The target is a peptidase from Psychrobacter.

Target sequence: MELLSVLATSTLLTLGATTSTLAFSATPTQNTQTQTAQTKVAQSTISIDHAINIAKRNAQGVVKSVEFDSDDNQYEVEFVSGTTNYEVELDAITGKIVKSKQKKLSTSDTQKYAPLTNAKVSLTQALKNANNTVKGQVTEAEFDTENGQPVYEVKIVKAGEKHKVYVDVNTGKVIKTKLD

Starting antibody Fv, numbered sequentially along each chain: VH: EVQLQESGPSLVKPSQTLSLTCSVTGDSISNGYYSWIRKFPGNKLEYMGYIDVDGDTAYHPSLKSRISITRDTSKNQHYLQLSSVTTEDTATYYCANSLEDYWGEGTLVTVSA VL: DIVLTQSPATLSVTPGDSVSLSCRASQSISTYLHWYQQKSHESPRLLIKYASTLVSGIPSRFSGSGSGTDFTLSINSVETEDFGMYFCQQVLSNPDTFGGGTKLEIK

All structures here are computed models, and the binding outcomes are predictions drawn from them, not measurements.

The first candidate combines VH Y33N with VL L92Y. VH Tyr33 rests against target Lys103 and Lys104, while VL Leu92 lies on target Thr107 and Thr110 and makes a backbone hydrogen bond to Thr107. The replacements leave the antibody a weaker predicted binder than the starting design, which remains the current lead. No reliable bound structure emerges, but asparagine plausibly covers the lysines' hydrocarbon stems less well than a ring.

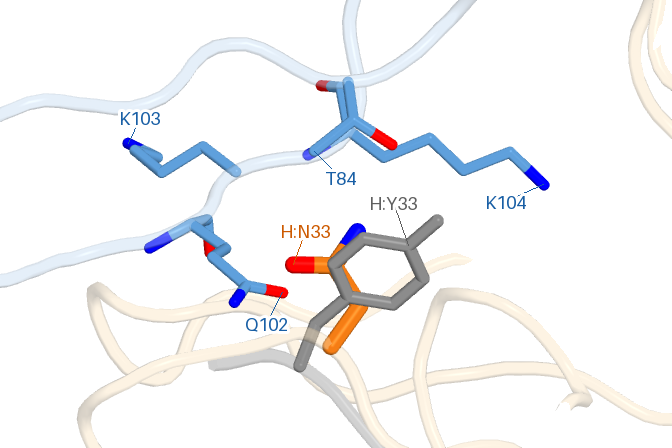
VH Y33N, overlaid on the earlier pose near target Lys103 and Lys104, with the old side chain gray, the new one orange and target residues blue. Each close-up shows one of several predicted models, with close polar atoms joined by dashes; the description keeps to bonds found in a majority of the models.

The next candidate carries VH S30P and D54G with VL L92I and N94S. VH Asp54 forms a salt bridge with target Lys103, VH Ser30 grazes target Ser100 and Lys101, and VL Asn94, like Leu92, borders the target's Thr107 helix. The set greatly weakens predicted binding. Its placement is uncertain, though losing the salt bridge may contribute.

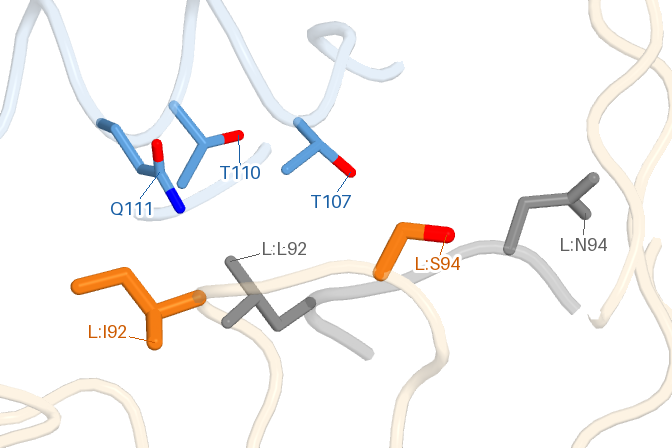
VL L92I and N94S near target Thr107, Thr110 and Gln111.

VH Y33N returns with VH D54E, changing two neighbors of target Lys103. Of the current lead and this candidate, the lead is predicted to bind far better. The complex is poorly defined; glutamate keeps the charge, but its extra length may not fit.

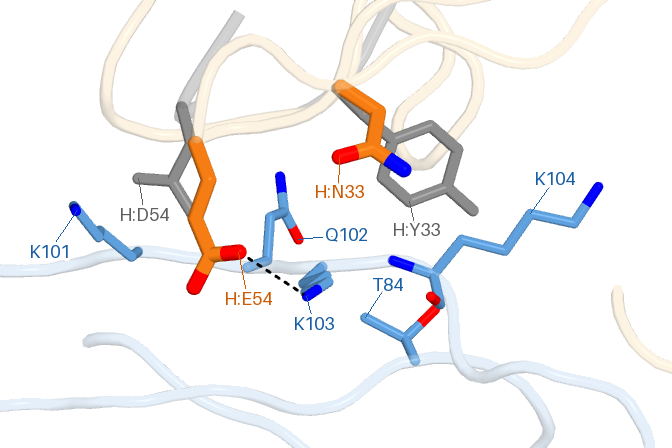
VH Y33N and D54E near target Lys101, Lys103 and Lys104.

VL L92M and S93K alter the leucine on the target helix and a serine that skims target Thr107. In the prediction, the pair is a heavy loss. Without a dependable pose the cause is open, although an added lysine may be unwelcome near a lysine-rich surface.

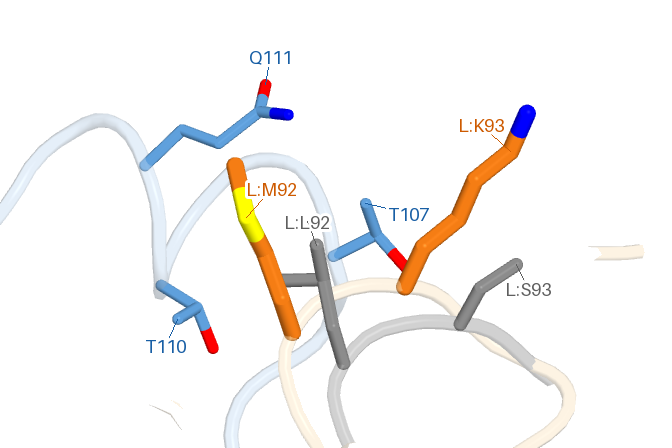
VL L92M and S93K beside target Thr107 and Thr110.

VH D54E is next paired with VL Y50R, replacing a tyrosine that covers target Gly82 and hydrogen-bonds to both backbone and side chain of target Thr83. Introduced together, they give a severely compromised predicted affinity. The model finds no settled arrangement; arginine may match this uncharged loop poorly.

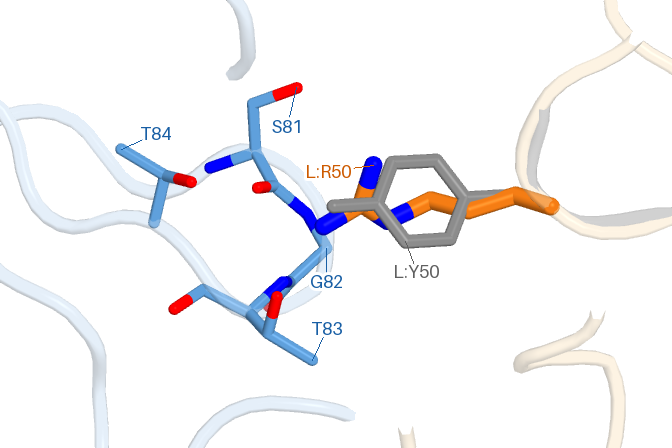
VL Y50R, overlaid on the earlier pose at target Gly82 and Thr83.

Another candidate joins VH N31W, Y33D and L99W with VL L92Q. Besides the tyrosine and leucine already described, it changes VH Asn31, bonded backbone to backbone with target Gln102, and VH Leu99, which brushes target Gln60, Thr84, Tyr86 and Gln102. Next to the current lead, it is predicted to bind far worse. Its contacts are uncertain, but two tryptophans could crowd the interface.

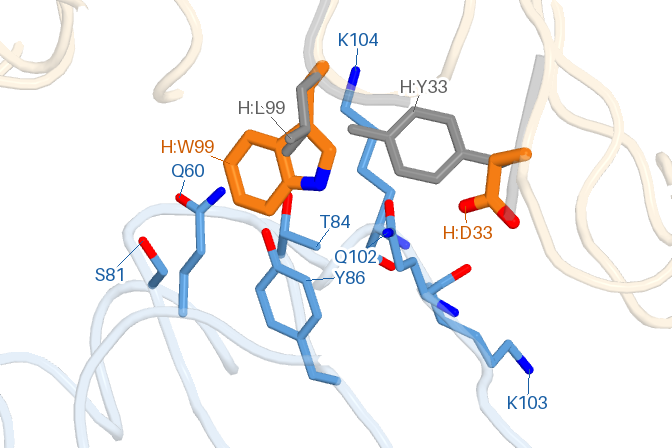
VH L99W and Y33D, overlaid on the earlier pose near target Thr84, Tyr86, Gln102 and Lys104.

VH N31Q and D54E each lengthen a side chain, at positions contacting target Gln102 and Lys103 respectively. They leave the antibody a much weaker predicted binder, with no credible pose. Every candidate containing D54E has fared badly, though none isolates it.

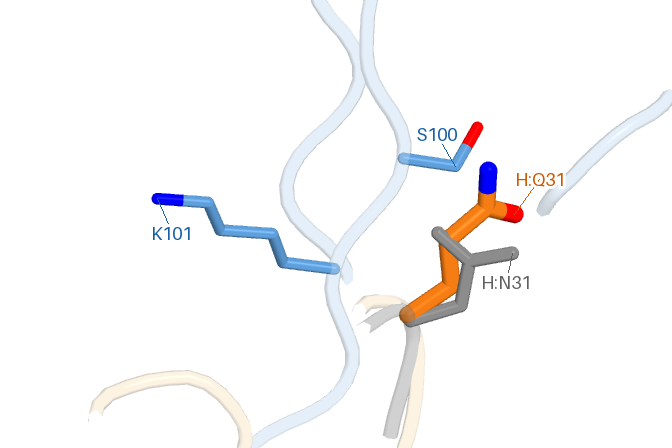
VH N31Q, overlaid on the earlier pose near target Ser100 and Lys101.

VH Y50I and VL Y50E remove the tyrosines lying against target Lys104 and the target's Gly82–Thr83 loop, respectively. This sharply weakens predicted binding. No trustworthy structure results, but both sites may need a broad, flat ring.

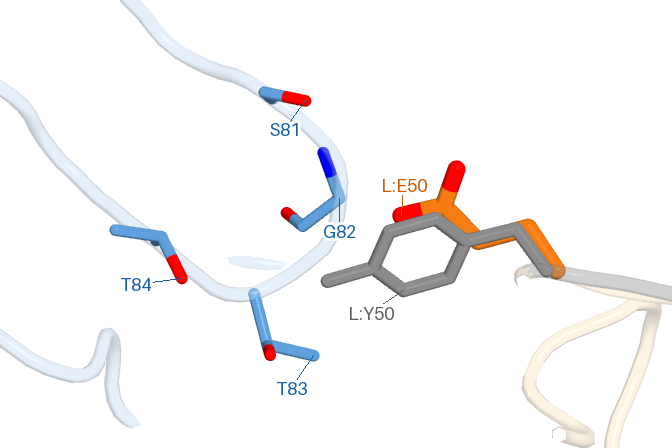
VL Y50E, overlaid on the earlier pose at target Gly82 and Thr83.

VH V53P comes with VL N94D. The valine sits against target Lys101 and Lys103, and the asparagine only grazes target Thr107. Of the two designs, the candidate is by far the better predicted binder and becomes the current lead. VH Pro53 also reaches target Gln102, and VL Asp94 makes a backbone hydrogen bond to target Thr107, although VH Asp52 loses its salt bridge to target Lys103. Proline may steady its loop, while the added negative charge probably suits the nearby lysines.

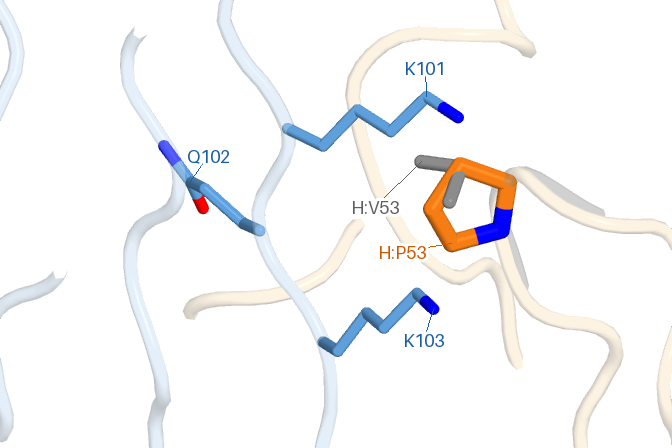
VH V53P against target Lys101, Gln102 and Lys103.

On this background come VH S30T, G32S and S98L with VL V91I. VH Ser30 and Gly32 skim the target's Lys101–Gln102 strand, VH Ser98 lies against target Gln102, and VL Val91 against target Thr83. The set counts as a predicted gain and takes the lead. VH Ser32 now hydrogen-bonds to target Gln102, and VH Leu99 settles onto target Thr84 and Gln102. VL Ile91 retains its contact, whereas VH Leu98 has no persistent one and VL Tyr50 loses a hydrogen bond. A closer fit around the target glutamine may outweigh these losses.

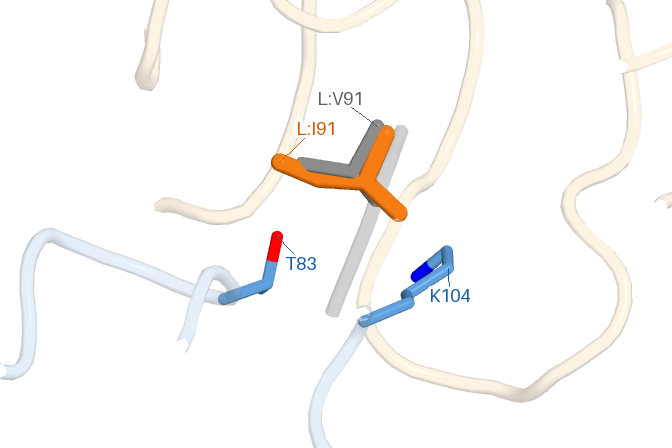
VL V91I near target Thr83 and Lys104.

VH N31T and D52S replace the asparagine paired with target Gln102 and an aspartate now only grazing target Lys103. Together they give a greatly reduced predicted affinity. No pose is reliable, but the aspartate's charge may matter even without close contact.

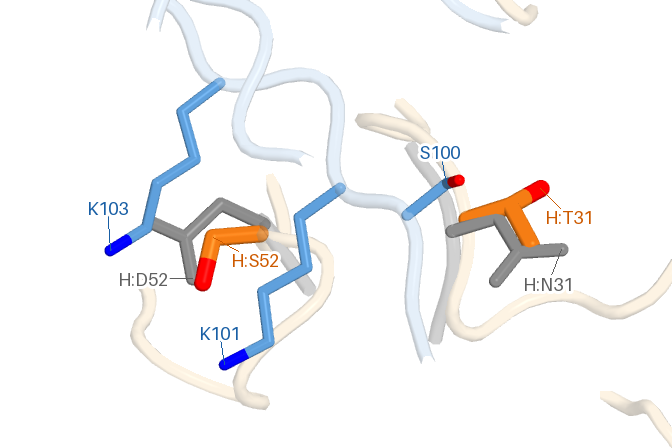
VH N31T and D52S, overlaid on the earlier pose near target Lys101 and Lys103.

VH N31H changes the same asparagine, and VH L99Q a leucine resting on target Thr84, Tyr86 and Gln102. Compared with the current lead, this candidate is predicted to bind worse. VH His31 keeps the backbone bond, VH Gln99 hydrogen-bonds to target Thr84 and Tyr86, and VH Glu100 to target Gln102. However, VH Tyr33 loses its backbone bond to target Gln102, which may offset the gains.

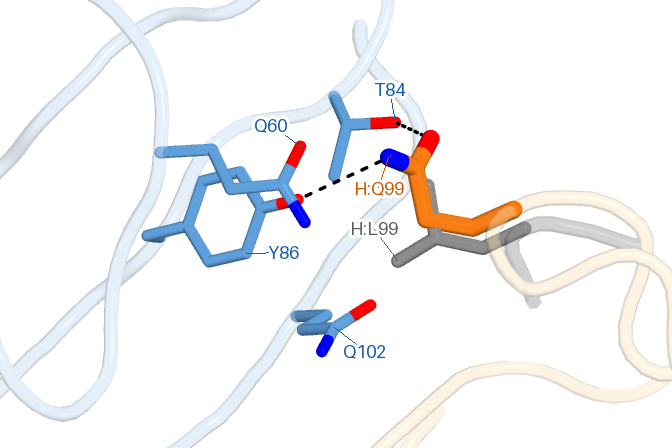
VH L99Q among target Gln60, Thr84, Tyr86 and Gln102.

VH L99N revisits that leucine, alongside VH E100N at a glutamate with no lasting target contact. The pair leaves the antibody a stronger predicted binder and is carried forward. VH Asn99 hydrogen-bonds to target Thr84, Tyr86 and Gln102, VH Asn100 to target Gln102, and VL Asp94 gains another bond to target Thr107. Short amides seem well matched to this polar patch, despite looser packing at VH Ser32 and VL Leu92.

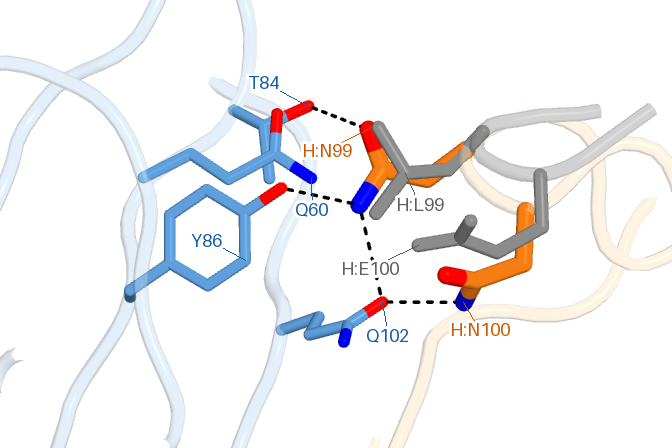
VH L99N and E100N near target Thr84, Tyr86 and Gln102.

VH P53V, N99L, N100G and D101G alter the proline on the target strand, both new asparagines, and an aspartate without steady contact. They greatly weaken predicted binding. Leucine still packs but cannot form the side-chain hydrogen bonds, valine no longer reaches target Gln102, and neither glycine engages. VH residues 30–32 also lose hydrogen bonds to target Lys99 and Gln102, suggesting that the wider network loosens.

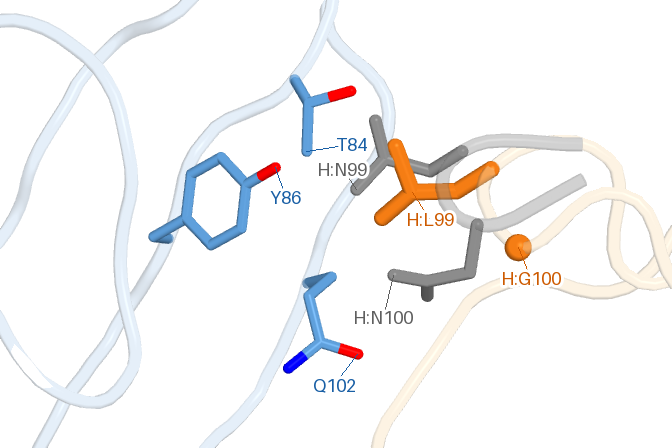
VH N99L and N100G near target Thr84, Tyr86 and Gln102.

VH Y33R and VL D94E both affect target Lys104, which the tyrosine packs against and the aspartate now holds in a salt bridge. Of the two designs, the current lead is expected to bind much better. The candidate cannot be placed with confidence; repulsion between arginine and the target lysines is a plausible cause.

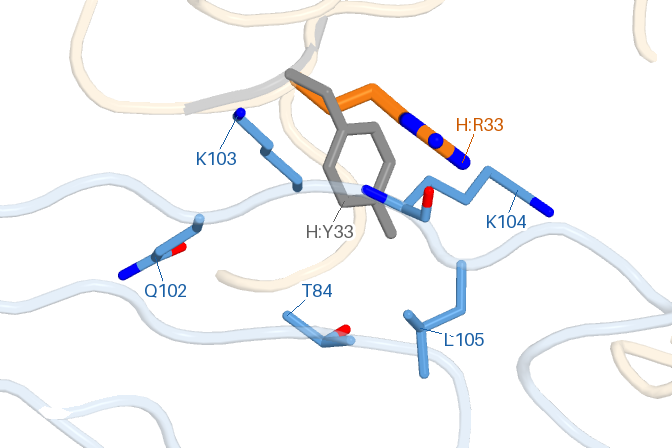
VH Y33R, overlaid on the earlier pose near target Gln102, Lys103 and Lys104.

VH Y50F removes the hydroxyl from a ring on target Lys104, and VL S93L enlarges the serine beside target Thr107. The pair is roughly neutral for predicted binding, so the lead stands. Phenylalanine keeps the packing, suggesting that the ring is what matters. The new leucine only brushes the helix, VL Leu92 gains contact with target Thr110, and hydrogen bonds to target Lys99 disappear.

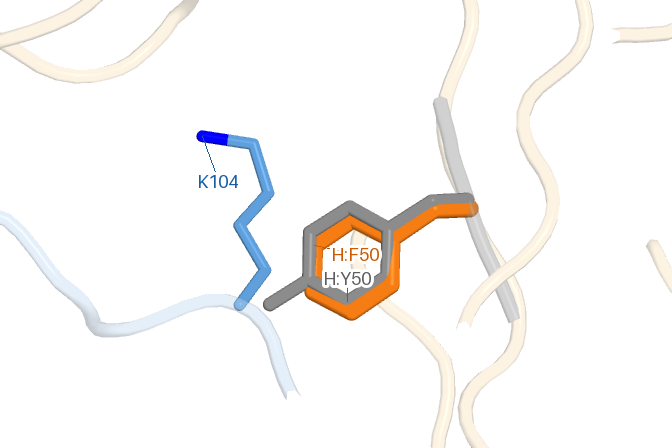
VH Y50F beside target Lys104.

VH Y33F and P53Y are combined with VL Y32K and Y50F. The VH residues lie along the target strand, while both VL tyrosines contact target Gly82 and Thr83, with Tyr32 also reaching target Thr110. Introduced together, they give a much poorer predicted affinity. VH Tyr53 gains a hydrogen bond to target Glu87, but VH Phe33 lacks the backbone bond to target Gln102, and VH Asp54 loses a salt bridge to target Lys101. VL Lys32 makes little contact, and VL Phe50 no longer bonds to target Thr83. These losses probably outweigh the gain.

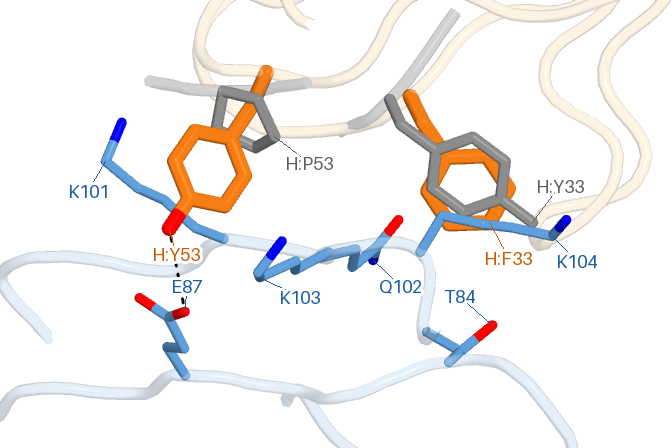
VH Y33F and P53Y near target Glu87 and Lys101 through Lys104.

The best design overall carries VH S30T, G32S, V53P, S98L, L99N and E100N with VL V91I and N94D. It is predicted to bind far better than the starting antibody, through a confidently modeled interface.

Final sequence: VH: EVQLQESGPSLVKPSQTLSLTCSVTGDSITNSYYSWIRKFPGNKLEYMGYIDPDGDTAYHPSLKSRISITRDTSKNQHYLQLSSVTTEDTATYYCANLNNDYWGEGTLVTVSA VL: DIVLTQSPATLSVTPGDSVSLSCRASQSISTYLHWYQQKSHESPRLLIKYASTLVSGIPSRFSGSGSGTDFTLSINSVETEDFGMYFCQQILSDPDTFGGGTKLEIK

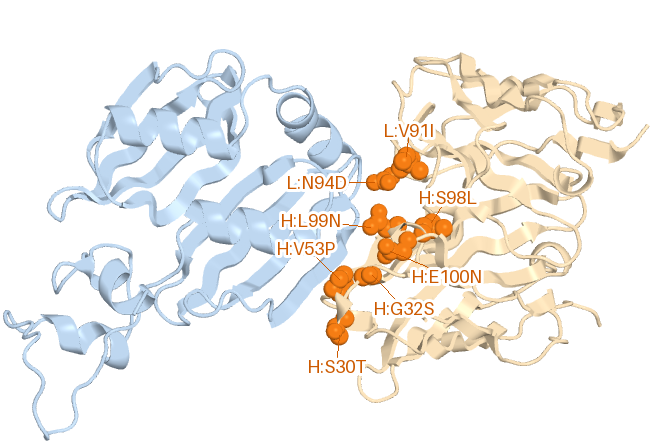
The final complex, with the target pale blue, the binder pale orange and side chains that differ from the start shown as orange spheres.

The predictions favor a binder that follows the target strand from Lys99 to Lys104. VH Asn31 and Tyr33 pair with its backbone, and compact VH Pro53 lies against it. Its lysines are best met by aromatic rings at VH 33 and 50 and aspartates at VH 54, VL 94 and VL 96. Target Gln102, Thr84 and Tyr86 favor short polar partners: VH Ser32, Asn99 and Asn100. VL Tyr32, Tyr50 and Ile91 cover the target's Gly82–Thr83 loop, while VL Leu92 and Asp94 hold target Thr107.

The models argue against adding positive charge, removing the contacting rings, lengthening the aspartates or replacing VH Asn31. Because every candidate changes several residues at once, these preferences remain inferences about the individual positions.